Editing a nanobody against the mannitol PTS EIIA domain

The target is the PTS EIIA type-2 domain of the mannitol-specific PTS component EIICBA from Escherichia coli.

Target sequence: FKLGAENIFLGRKAATKEEAIRFAGEQLVKGGYVEPEYVQAMLDREKLTPTYLGESIAVPHGTVEAKDRVLKTGVVFCQYPEGVRFGEEEDDIARLVIGIAARNNEHIQVITSLTNALDDESVIERLAHTTSVDEVLELLAGR

Starting nanobody, numbered sequentially along its chain: QVQLQESGGGLVQAGGSLRLSCTTSGFFRSIKDISWFRQAPGEEREFVGAINRPDGRTDYADSVKGRFTISRDNAKNTFYLQMNSLKTEDTAVYYCAALLIFSEGPPTSEDGDYWGQGTQVTVSS

Predicted starting complex, target first:
């Protein structure tokens, strides 16, 4: 997948994970990645099990039933410096909320690229605090 | 792509202990759950237990609760099934399976995204 500056949203605040998920879904719609119904599908998917991966990262995405609502593969990178609770424990706090739209065969490729890029805790800390979109692009391209 | 390989199976006397390993390659952080299943000849595959990779919570089938323990070693991308107080009815091929973060099913489901090839455990009386 490709990440451009138009898919990066820094300095965001949200009181609930639902607000963060809705924002990510709306940006996926605006970017032409998904149909509008996908936003609710992302909220529905989160109800099944949290999409929190640990280490301040959450990856909201839609239900399997909504796969035909994905028009093209892409992500939106949303930074929440103050955090948003995304897990069942109080300290399951996401500062990086990455909304994912993937066509069938590409969802494995998307998650592999994300997890490889975010394997370094120092990279995660910089991404959680940076005010520079160029730095986000540089860090994620550095792999 | 995720690949899983079980090891540590073998022959053990009843009352003994054995530790199985499930080594993962690729996608470790994308794993939501690792589950252990077992299948004796002529029987259906049976859920044994599972661990949630992000938070470490475990769940066990009633038949093994208190005797089996699942753990993880994130540095080695490896999950373990410690089997204590083994009984002859624990004889089976043991499989590990992974559910990725995109999976909507519970860890008890046989709909795992990736499966190992299995390792034989034989408990003699």
């Amino acid at each position: 997948f490709k990440l451009g500056a138009e898919n990066i949203f820094l300095g965001r605040k949200a009181a609930t994970k639902e607000e963060a998920i809705r924002f990510a879904g709306e940006q996926l719609v605006k970017g032409g990645y998904v149909e509008p119904e996908y936003v609710q599908a992302m909220l529905d998917r989160e109800k099944l099990t949290p999409t929190y991966l640990g280490e301040s990262i959450a990856v909201p995405h839609g239900t399997v039933e909504a796969k035909d609502r994905v028009l093209k593969t892409g992500v939106v990178f949303c930074q929440y410096p103050e955090g948003v609770r995304f897990g069942e424990e109080e300290d399951d706090i996401a500062r990086l909320v990455i909304g994912i739209a993937a066509r069938n065969n590409e969802h494995i490729q998307v998650i592999t690229s994300l997890t490889n890029a975010l394997d370094d805790e120092s990279v995660i800390e910089r991404l959680a605090h940076t005010t520079s979109v160029d730095e986000v692009l540089e860090l994620l391209a550095g792999r | 792509q995720v690949q899983l390989q079980e090891s540590g199976g073998g022959l053990v006397q009843a009352g003994g202990s054995l530790r199985l390993s499930c080594t993962t390659s690729g996608f470790f952080r994308s794993i939501k759950d690792i589950s252990w299943f077992r299948q004796a000849p002529g029987e259906e595959r049976e859920f044994v237990g599972a661990i949630n990779r992000p938070d470490g919570r475990t769940d066990y089938a009633d038949s093994v609760k208190g005797r089996f323990t699942i753990s993880r070693d994130n540095a080695k991308n490896t999950f373990y099934l410690q089997m204590n107080s083994l009984k002859t009815e624990d004889t089976a091929v043991y499989y590990c399976a992974a559910l990725l973060i995109f999976s909507e099913g519970p860890p008890t489901s046989e709909d795992g995204d990736y499966w190992g090839q299995g390792t034989q455990v034989t408990v003699s009386s």

All structures and binding outcomes here come from prediction rather than measurement.

1. Would the nanobody mutant p.Phe27Thr + p.Arg29Asn + p.Glu104Gln be expected to bind less well than its parent, the starting design? In CDR1, Phe27 rests on target Thr112 and Arg29 forms salt bridges with target Glu55 and Asp119; in CDR3, Glu104 hydrogen-bonds to the backbone of target Val64. Yes, it is predicted to bind less well, and is dropped. Thr27 and Asn29 both meet target Thr115, the Arg29 salt bridges vanish, and Gln104 keeps the glutamate's contacts. These changes do not single out a cause.

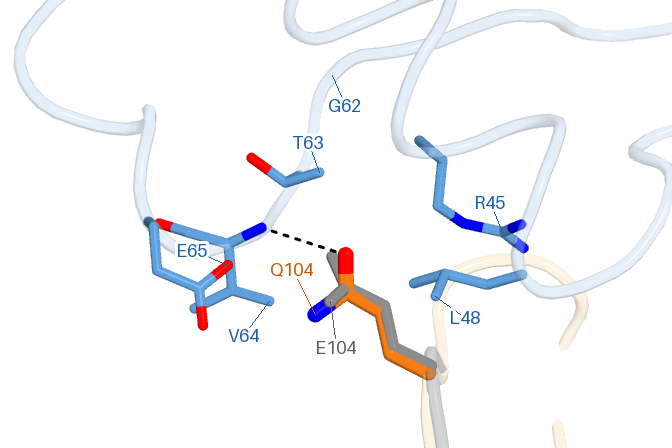
The p.Glu104Gln edit, old side chain gray and new orange, with target Arg45, Leu48, Thr63 and Val64 in blue. Throughout, dashed lines are the polar contacts of just the one model drawn; some don't hold up in repeat predictions, and the text doesn't count them.

2. Does p.Arg29Tyr + p.Lys32Gln + p.Glu104Ser raise, lower or preserve modelled binding? Arg29 pairs with target Glu55 and Asp119, Lys32 grazes target Thr49, and Glu104 lies against target Arg45, Leu48, Thr63 and Val64. It lowers predicted binding sharply, so the parent stays. The mutant cannot be placed reliably on the target, leaving no contacts to explain the loss.

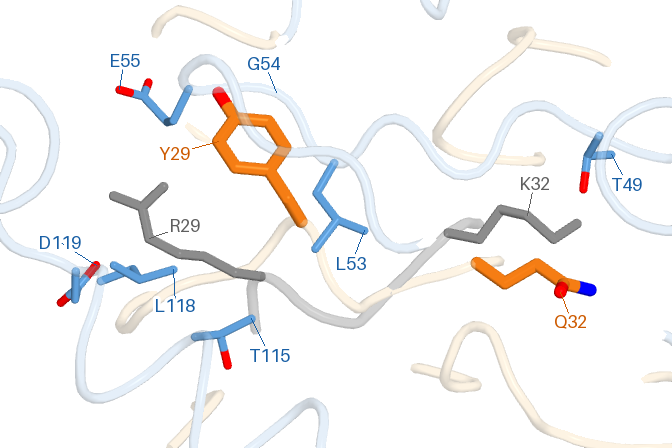
Edits p.Arg29Tyr + p.Lys32Gln, with target Thr49, Glu55 and Asp119.

3. Is p.Arg29Leu + p.Arg57Ser + p.Ile101Val + p.Ser109Val predicted to be a stronger binder? Both arginines pair with target carboxylates, Ile101 sits against target Thr51, Leu53, Val59 and Ile111, and Ser109 has no lasting contact. No, it is modelled as weaker and is discarded. Leu29 reaches target Leu118, Val101 loses target Ile111, and neither Ser57 nor Val109 holds a contact. Binder Asp55 also approaches the like-charged target Glu89. Several small costs may be adding up.

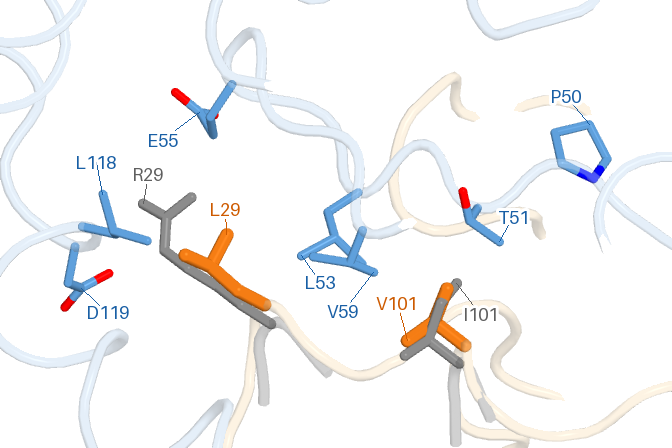
Edits p.Arg29Leu + p.Ile101Val, with target Thr51, Leu53, Val59 and Leu118.

4. Is p.Phe27Ser, which removes the CDR1 ring lying on target Thr112, expected to keep, gain or lose binding? It is predicted to keep it, and the parent is unchanged. Ser27 hydrogen-bonds to target Asn116, while binder Ser30 shifts along the target helix from Ile111 to Thr115. The polar contact may make up for the lost packing.

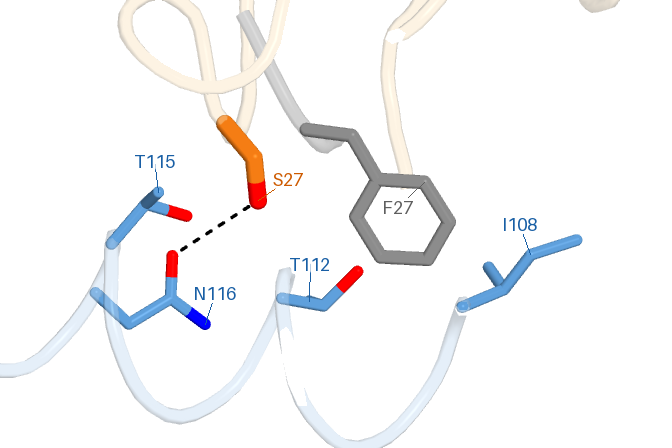
The p.Phe27Ser edit, with target Thr112, Thr115 and Asn116.

5. Would p.Arg57Ser, replacing a CDR2 arginine paired with target Glu88 and Glu89, be expected to bind less well than the parent? No, it is predicted to bind about as well, though it is not carried forward. Ser57 makes no stable contact, and CDR1 resettles, with Phe27 reaching target Ile111 and Thr115. The salt bridges may be worth little, as is common where water competes for charged groups.

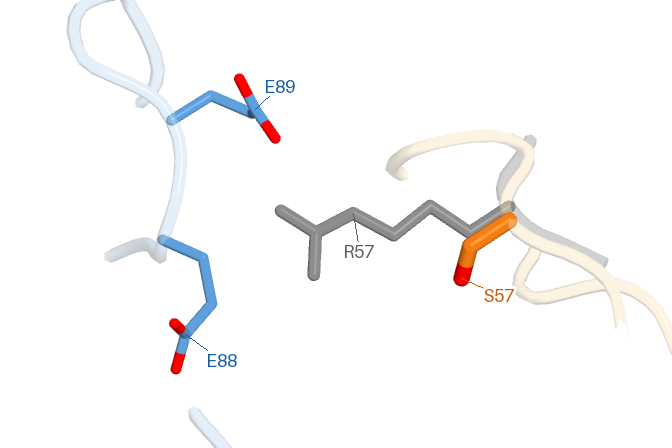
The p.Arg57Ser edit, with target Glu88 and Glu89.

6. What does p.Pro54Val, at a CDR2 proline touching target Leu53, do to computed binding? It raises predicted binding, and this mutant becomes the parent. Val54 covers both Tyr52 and Leu53 in a target loop, and binder Phe27 gains contact with target Asn116. A branched nonpolar side chain probably fits this hydrophobic patch more fully than the proline ring.

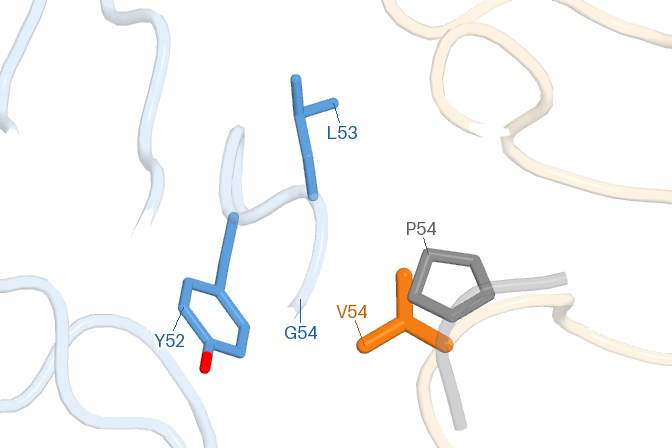
The p.Pro54Val edit, with target Tyr52, Leu53 and Gly54.

7. Is p.Val54Ile, enlarging the side chain against target Tyr52 and Leu53, predicted to make a stronger binder? No, computed binding is about the same, and valine stays. Ile54 touches the same residues, while binder Phe27 loses target Asn116. The extra carbon apparently fits but finds nothing more to grip.

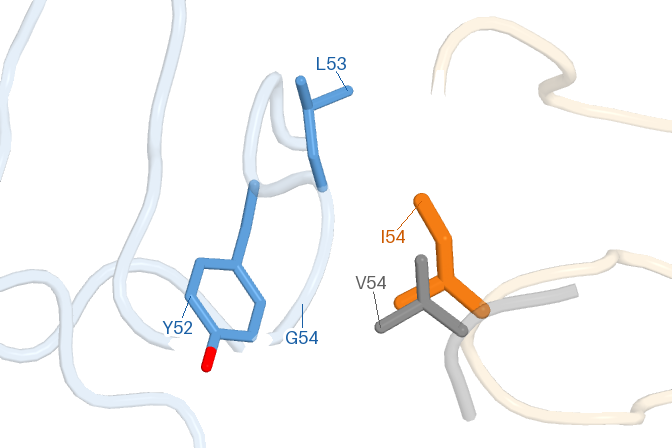
The p.Val54Ile edit, with target Tyr52, Leu53 and Gly54.

8. Is p.Arg29Leu predicted to keep, gain or lose binding? In this parent, Arg29 forms a salt bridge with target Glu55 and hydrogen-bonds to the backbone of target Leu118. It is expected to gain slightly, and becomes the parent. Leu29 nestles against the target's helical Thr115 and Leu118. Nonpolar packing may serve a little better here than a charge that is costly to strip of water.

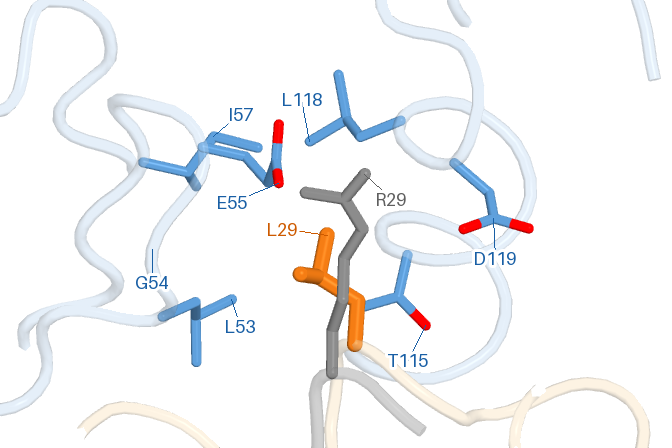
The p.Arg29Leu edit, with target Glu55, Thr115 and Leu118.

9. Would p.Gly26Gln + p.Leu29Phe + p.Ser103Trp + p.Glu104Leu be expected to bind less well than the parent? Gly26 and Ser103 just brush target Asn116 and Arg45 respectively, Leu29 meets target Thr115 and Leu118, and Glu104 bonds to the target's Val64 backbone. Yes, far less well by prediction, and it is dropped. No dependable arrangement of the complex emerges. Added bulk or the loss of the polar side chain at 104 could contribute, but there are no contacts to check.

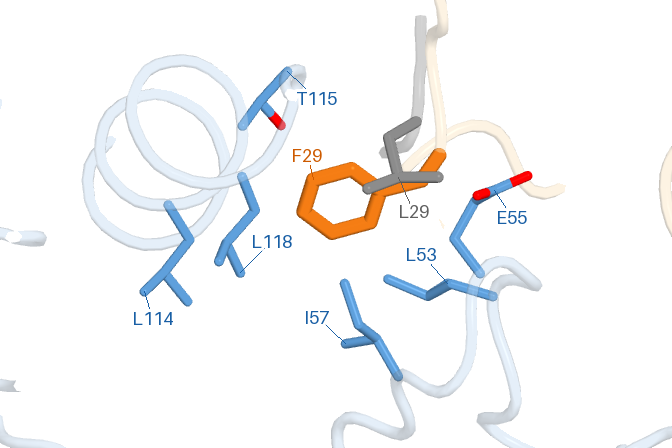
The p.Leu29Phe edit, with target Leu53, Glu55, Thr115 and Leu118.

10. Does p.Ile101Val alone raise, lower or preserve modelled binding? Ile101 lies among target Thr51, Leu53, Val59 and Ile111, its backbone hydrogen-bonded to target Arg45. It preserves predicted binding, and the parent stays. Val101 gives up only target Thr51, so a smaller branched side chain seems sufficient. This edit by itself is therefore unlikely to explain mutant 3.

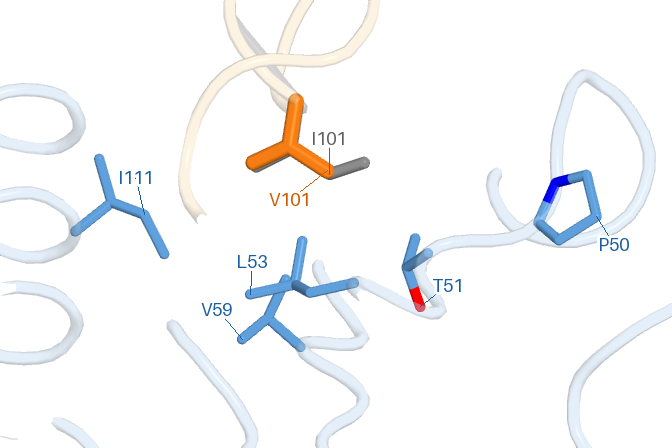
The p.Ile101Val edit, with target Thr51, Leu53, Val59 and Ile111.

11. Is p.Lys32Arg, at a CDR1 lysine that only skims target Thr49, predicted to be a stronger binder? No, it is modelled to bind about as well, and is not adopted. Arg32 makes the same glancing contact, and binder Leu100 slips off target Ile108. Exchanging positive side chains at the rim seems to matter little in this parent.

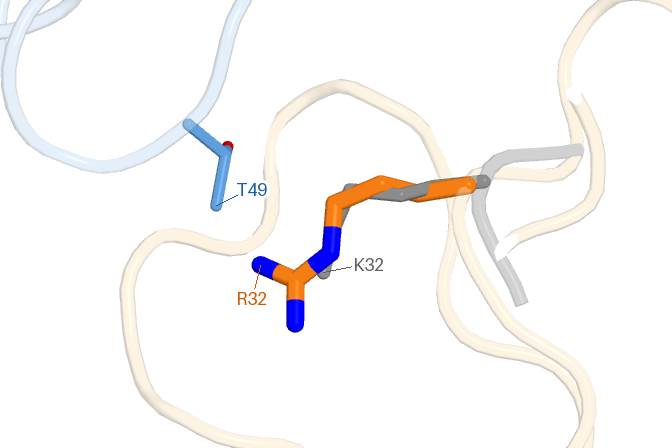
The p.Lys32Arg edit, with target Thr49.

12. What is expected of p.Asp55Ser + p.Leu100Asp + p.Ile101Val + p.Thr108Ser? Asp55 and Thr108 have no regular partners, Leu100 leans on target Ile108, and Ile101 covers the patch around target Leu53 and Val59. A slight gain in binding is predicted, and all four edits are carried forward. Ser55 grazes target Glu88, Asp100 brushes target His107 and Ile108, Val101 loses target Ile111, and Ser108 stays free. The contacts do not explain the gain, though removing a negative charge near target Glu88 and Glu89 might help.

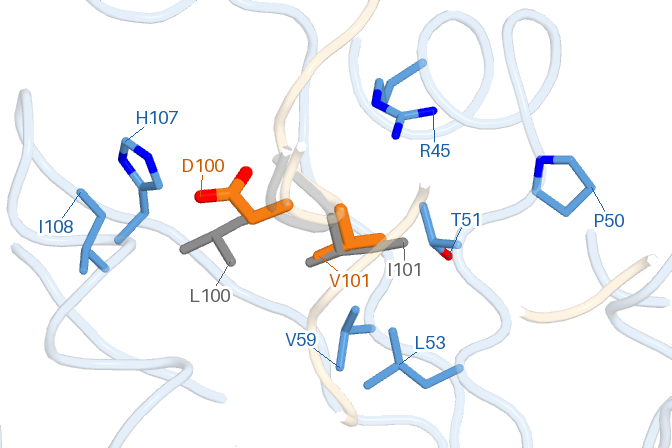
Edits p.Leu100Asp + p.Ile101Val, with target Leu53, Val59, His107 and Ile108.

13. Would p.Arg53Tyr + p.Ser55Arg + p.Phe102Tyr + p.Tyr114Asp be expected to bind less well than the parent? Arg53 hydrogen-bonds to the target's Leu53 backbone, Phe102 sits among target His61, Ile100, His107 and Ile111, and Ser55 and Tyr114 lightly touch target Glu88 and Ile108 respectively. Yes, predicted binding is far weaker, so the parent stands. The complex has no trustworthy geometry. Disturbing the closely surrounded Phe102 is one plausible cause, but any of the edits could contribute.

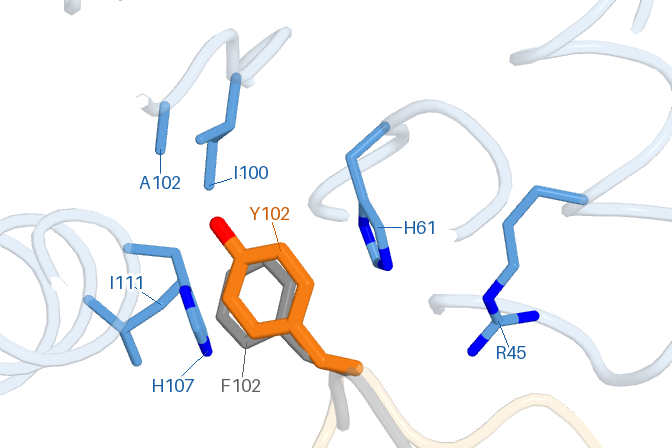
The p.Phe102Tyr edit, with target His61, Ile100, His107 and Ile111.

14. Which way does p.Phe28Tyr + p.Ser30Ile + p.Lys32Arg move computed binding, if at all? Phe28 has no persistent contact, Ser30 touches target Ile111, and Lys32 scarcely reaches target Thr49. It raises predicted binding, giving a new parent. Tyr28 remains free, Ile30 lies on target Ile111, Arg32 settles against target Thr49, and binder Phe102 adds target Ile108. Isoleucine plausibly suits the hydrophobic helix face better than serine, and p.Lys32Arg alone was neutral earlier, but the credit cannot be assigned to one edit.

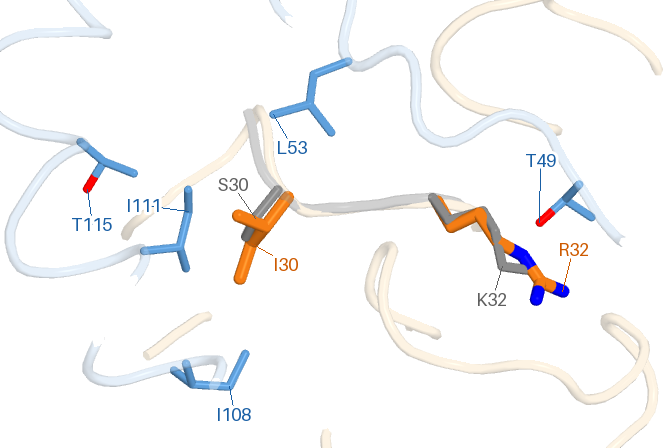
Edits p.Ser30Ile + p.Lys32Arg, with target Thr49, Ile108 and Ile111.

15. Is p.Phe27Glu + p.Arg57His + p.Phe102Ile + p.Glu104Phe predicted to be a stronger binder? Phe27 touches target Thr115, Arg57 pairs with target Glu88, Phe102 fills the site between target His61 and Ile111, and Glu104 bonds to the target's Val64 backbone. No, it is computed to be much weaker and is discarded. Glu27 meets target Thr112 and His57 hydrogen-bonds to target Glu89, but Ile102 retains only target Ile108, and Phe104 only target Leu48. The stripped CDR3 contacts are the likeliest cause, although no edit is isolated.

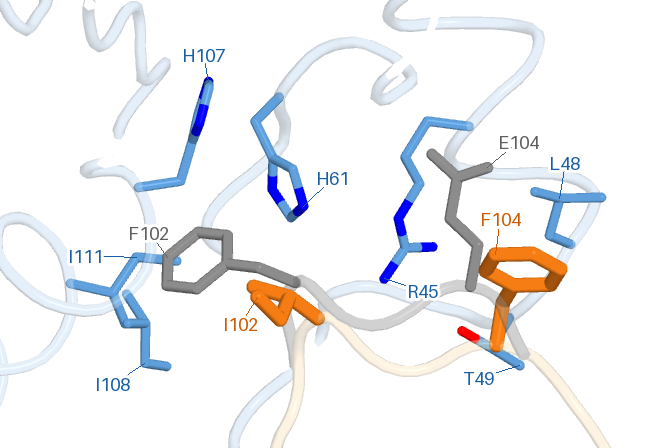
Edits p.Phe102Ile + p.Glu104Phe, with target Leu48, His61, Ile108 and Ile111.

16. Is p.Arg57Lys + p.Ser103Glu + p.Glu104Leu predicted to keep, gain or lose binding? Arg57 pairs with target Glu88, Ser103 skims target Arg45, and Glu104 spans target Arg45, Leu48, Thr63 and Val64. A large loss is expected, and the parent stays. Lys57 keeps the salt bridge and Glu103 finds no partner. Leu104 still touches target Arg45 and Leu48 but loses the Thr63–Val64 loop, while binder Val101 loses target Thr51 and Val59. Leucine's side chain cannot accept a hydrogen bond, which may loosen CDR3, though the new charge at 103 could also matter.

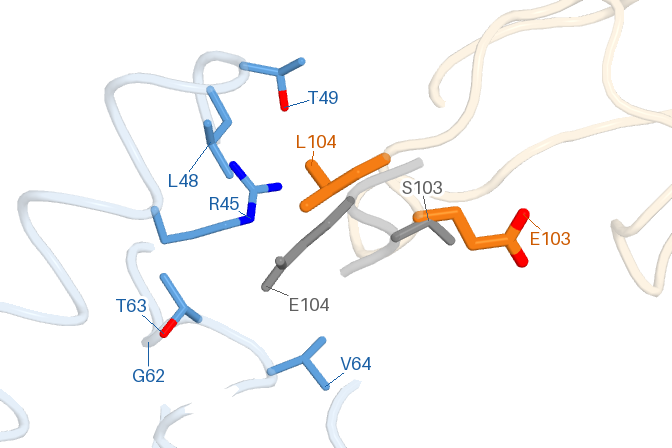
Edits p.Ser103Glu + p.Glu104Leu, with target Arg45, Leu48, Thr63 and Val64.

17. Would p.Phe102Tyr alone be expected to bind less well than the parent, whose ring is surrounded by target His61, Ile100, His107, Ile108 and Ile111? Yes, it is predicted to bind less well, and phenylalanine stays. Tyr102 keeps the target's two histidines and Ile111 but loses its Ile100 and Ile108. The added hydroxyl probably fits poorly in this snug, largely nonpolar pocket.

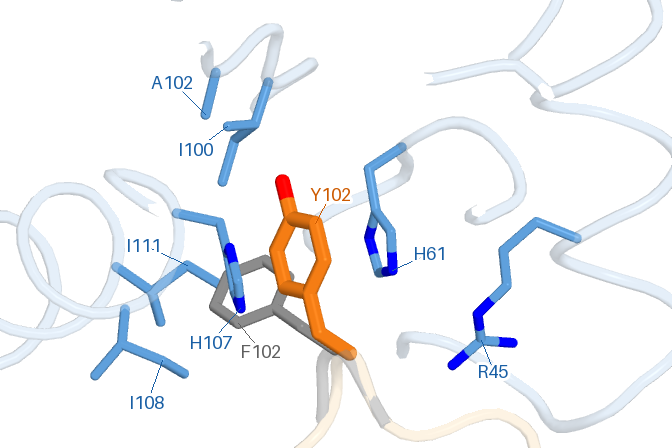
The p.Phe102Tyr edit, with target His61, Ile100, His107, Ile108 and Ile111.

The best design overall is mutant 14, predicted to bind far better than the start, with a confidently modelled interface. It carries p.Phe28Tyr + p.Arg29Leu + p.Ser30Ile + p.Lys32Arg + p.Pro54Val + p.Asp55Ser + p.Leu100Asp + p.Ile101Val + p.Thr108Ser.

Final sequence: QVQLQESGGGLVQAGGSLRLSCTTSGFYLIIRDISWFRQAPGEEREFVGAINRVSGRTDYADSVKGRFTISRDNAKNTFYLQMNSLKTEDTAVYYCAALDVFSEGPPSSEDGDYWGQGTQVTVSS

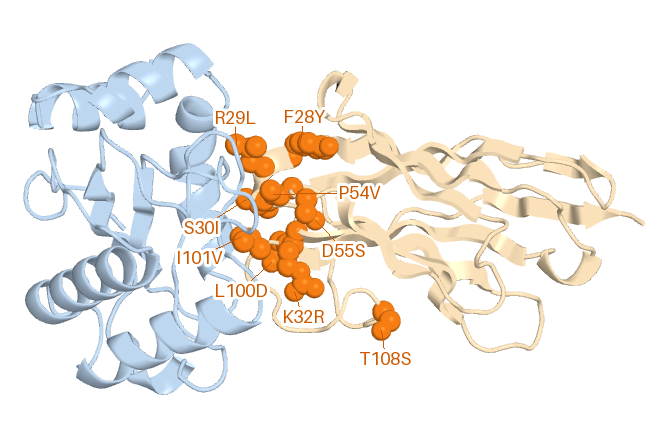
The final complex, target pale blue and binder pale orange, with side chains that differ from the start as orange spheres.

What does this target want from a binder? The predictions favor an interface built on CDR3: valine or isoleucine at 101 against target Leu53 and Val59, phenylalanine at 102 in the pocket lined by target His61, Ile100 and Ile111, and glutamate at 104 bonding to the target's Val64 backbone. Around that core, they favor branched nonpolar side chains: valine or isoleucine at 54 on target Tyr52 and Leu53, leucine at 29 by a slight margin, and possibly isoleucine at 30 on target Ile111. The outlying salt bridges seem individually dispensable, and binder positions 27 and 57 each tolerate serine.

The predictions argue against tyrosine at 102, and less directly against isoleucine there. They also suggest leaving binder Glu104 alone: every mutant that replaces it fares worse, although each carries other edits too.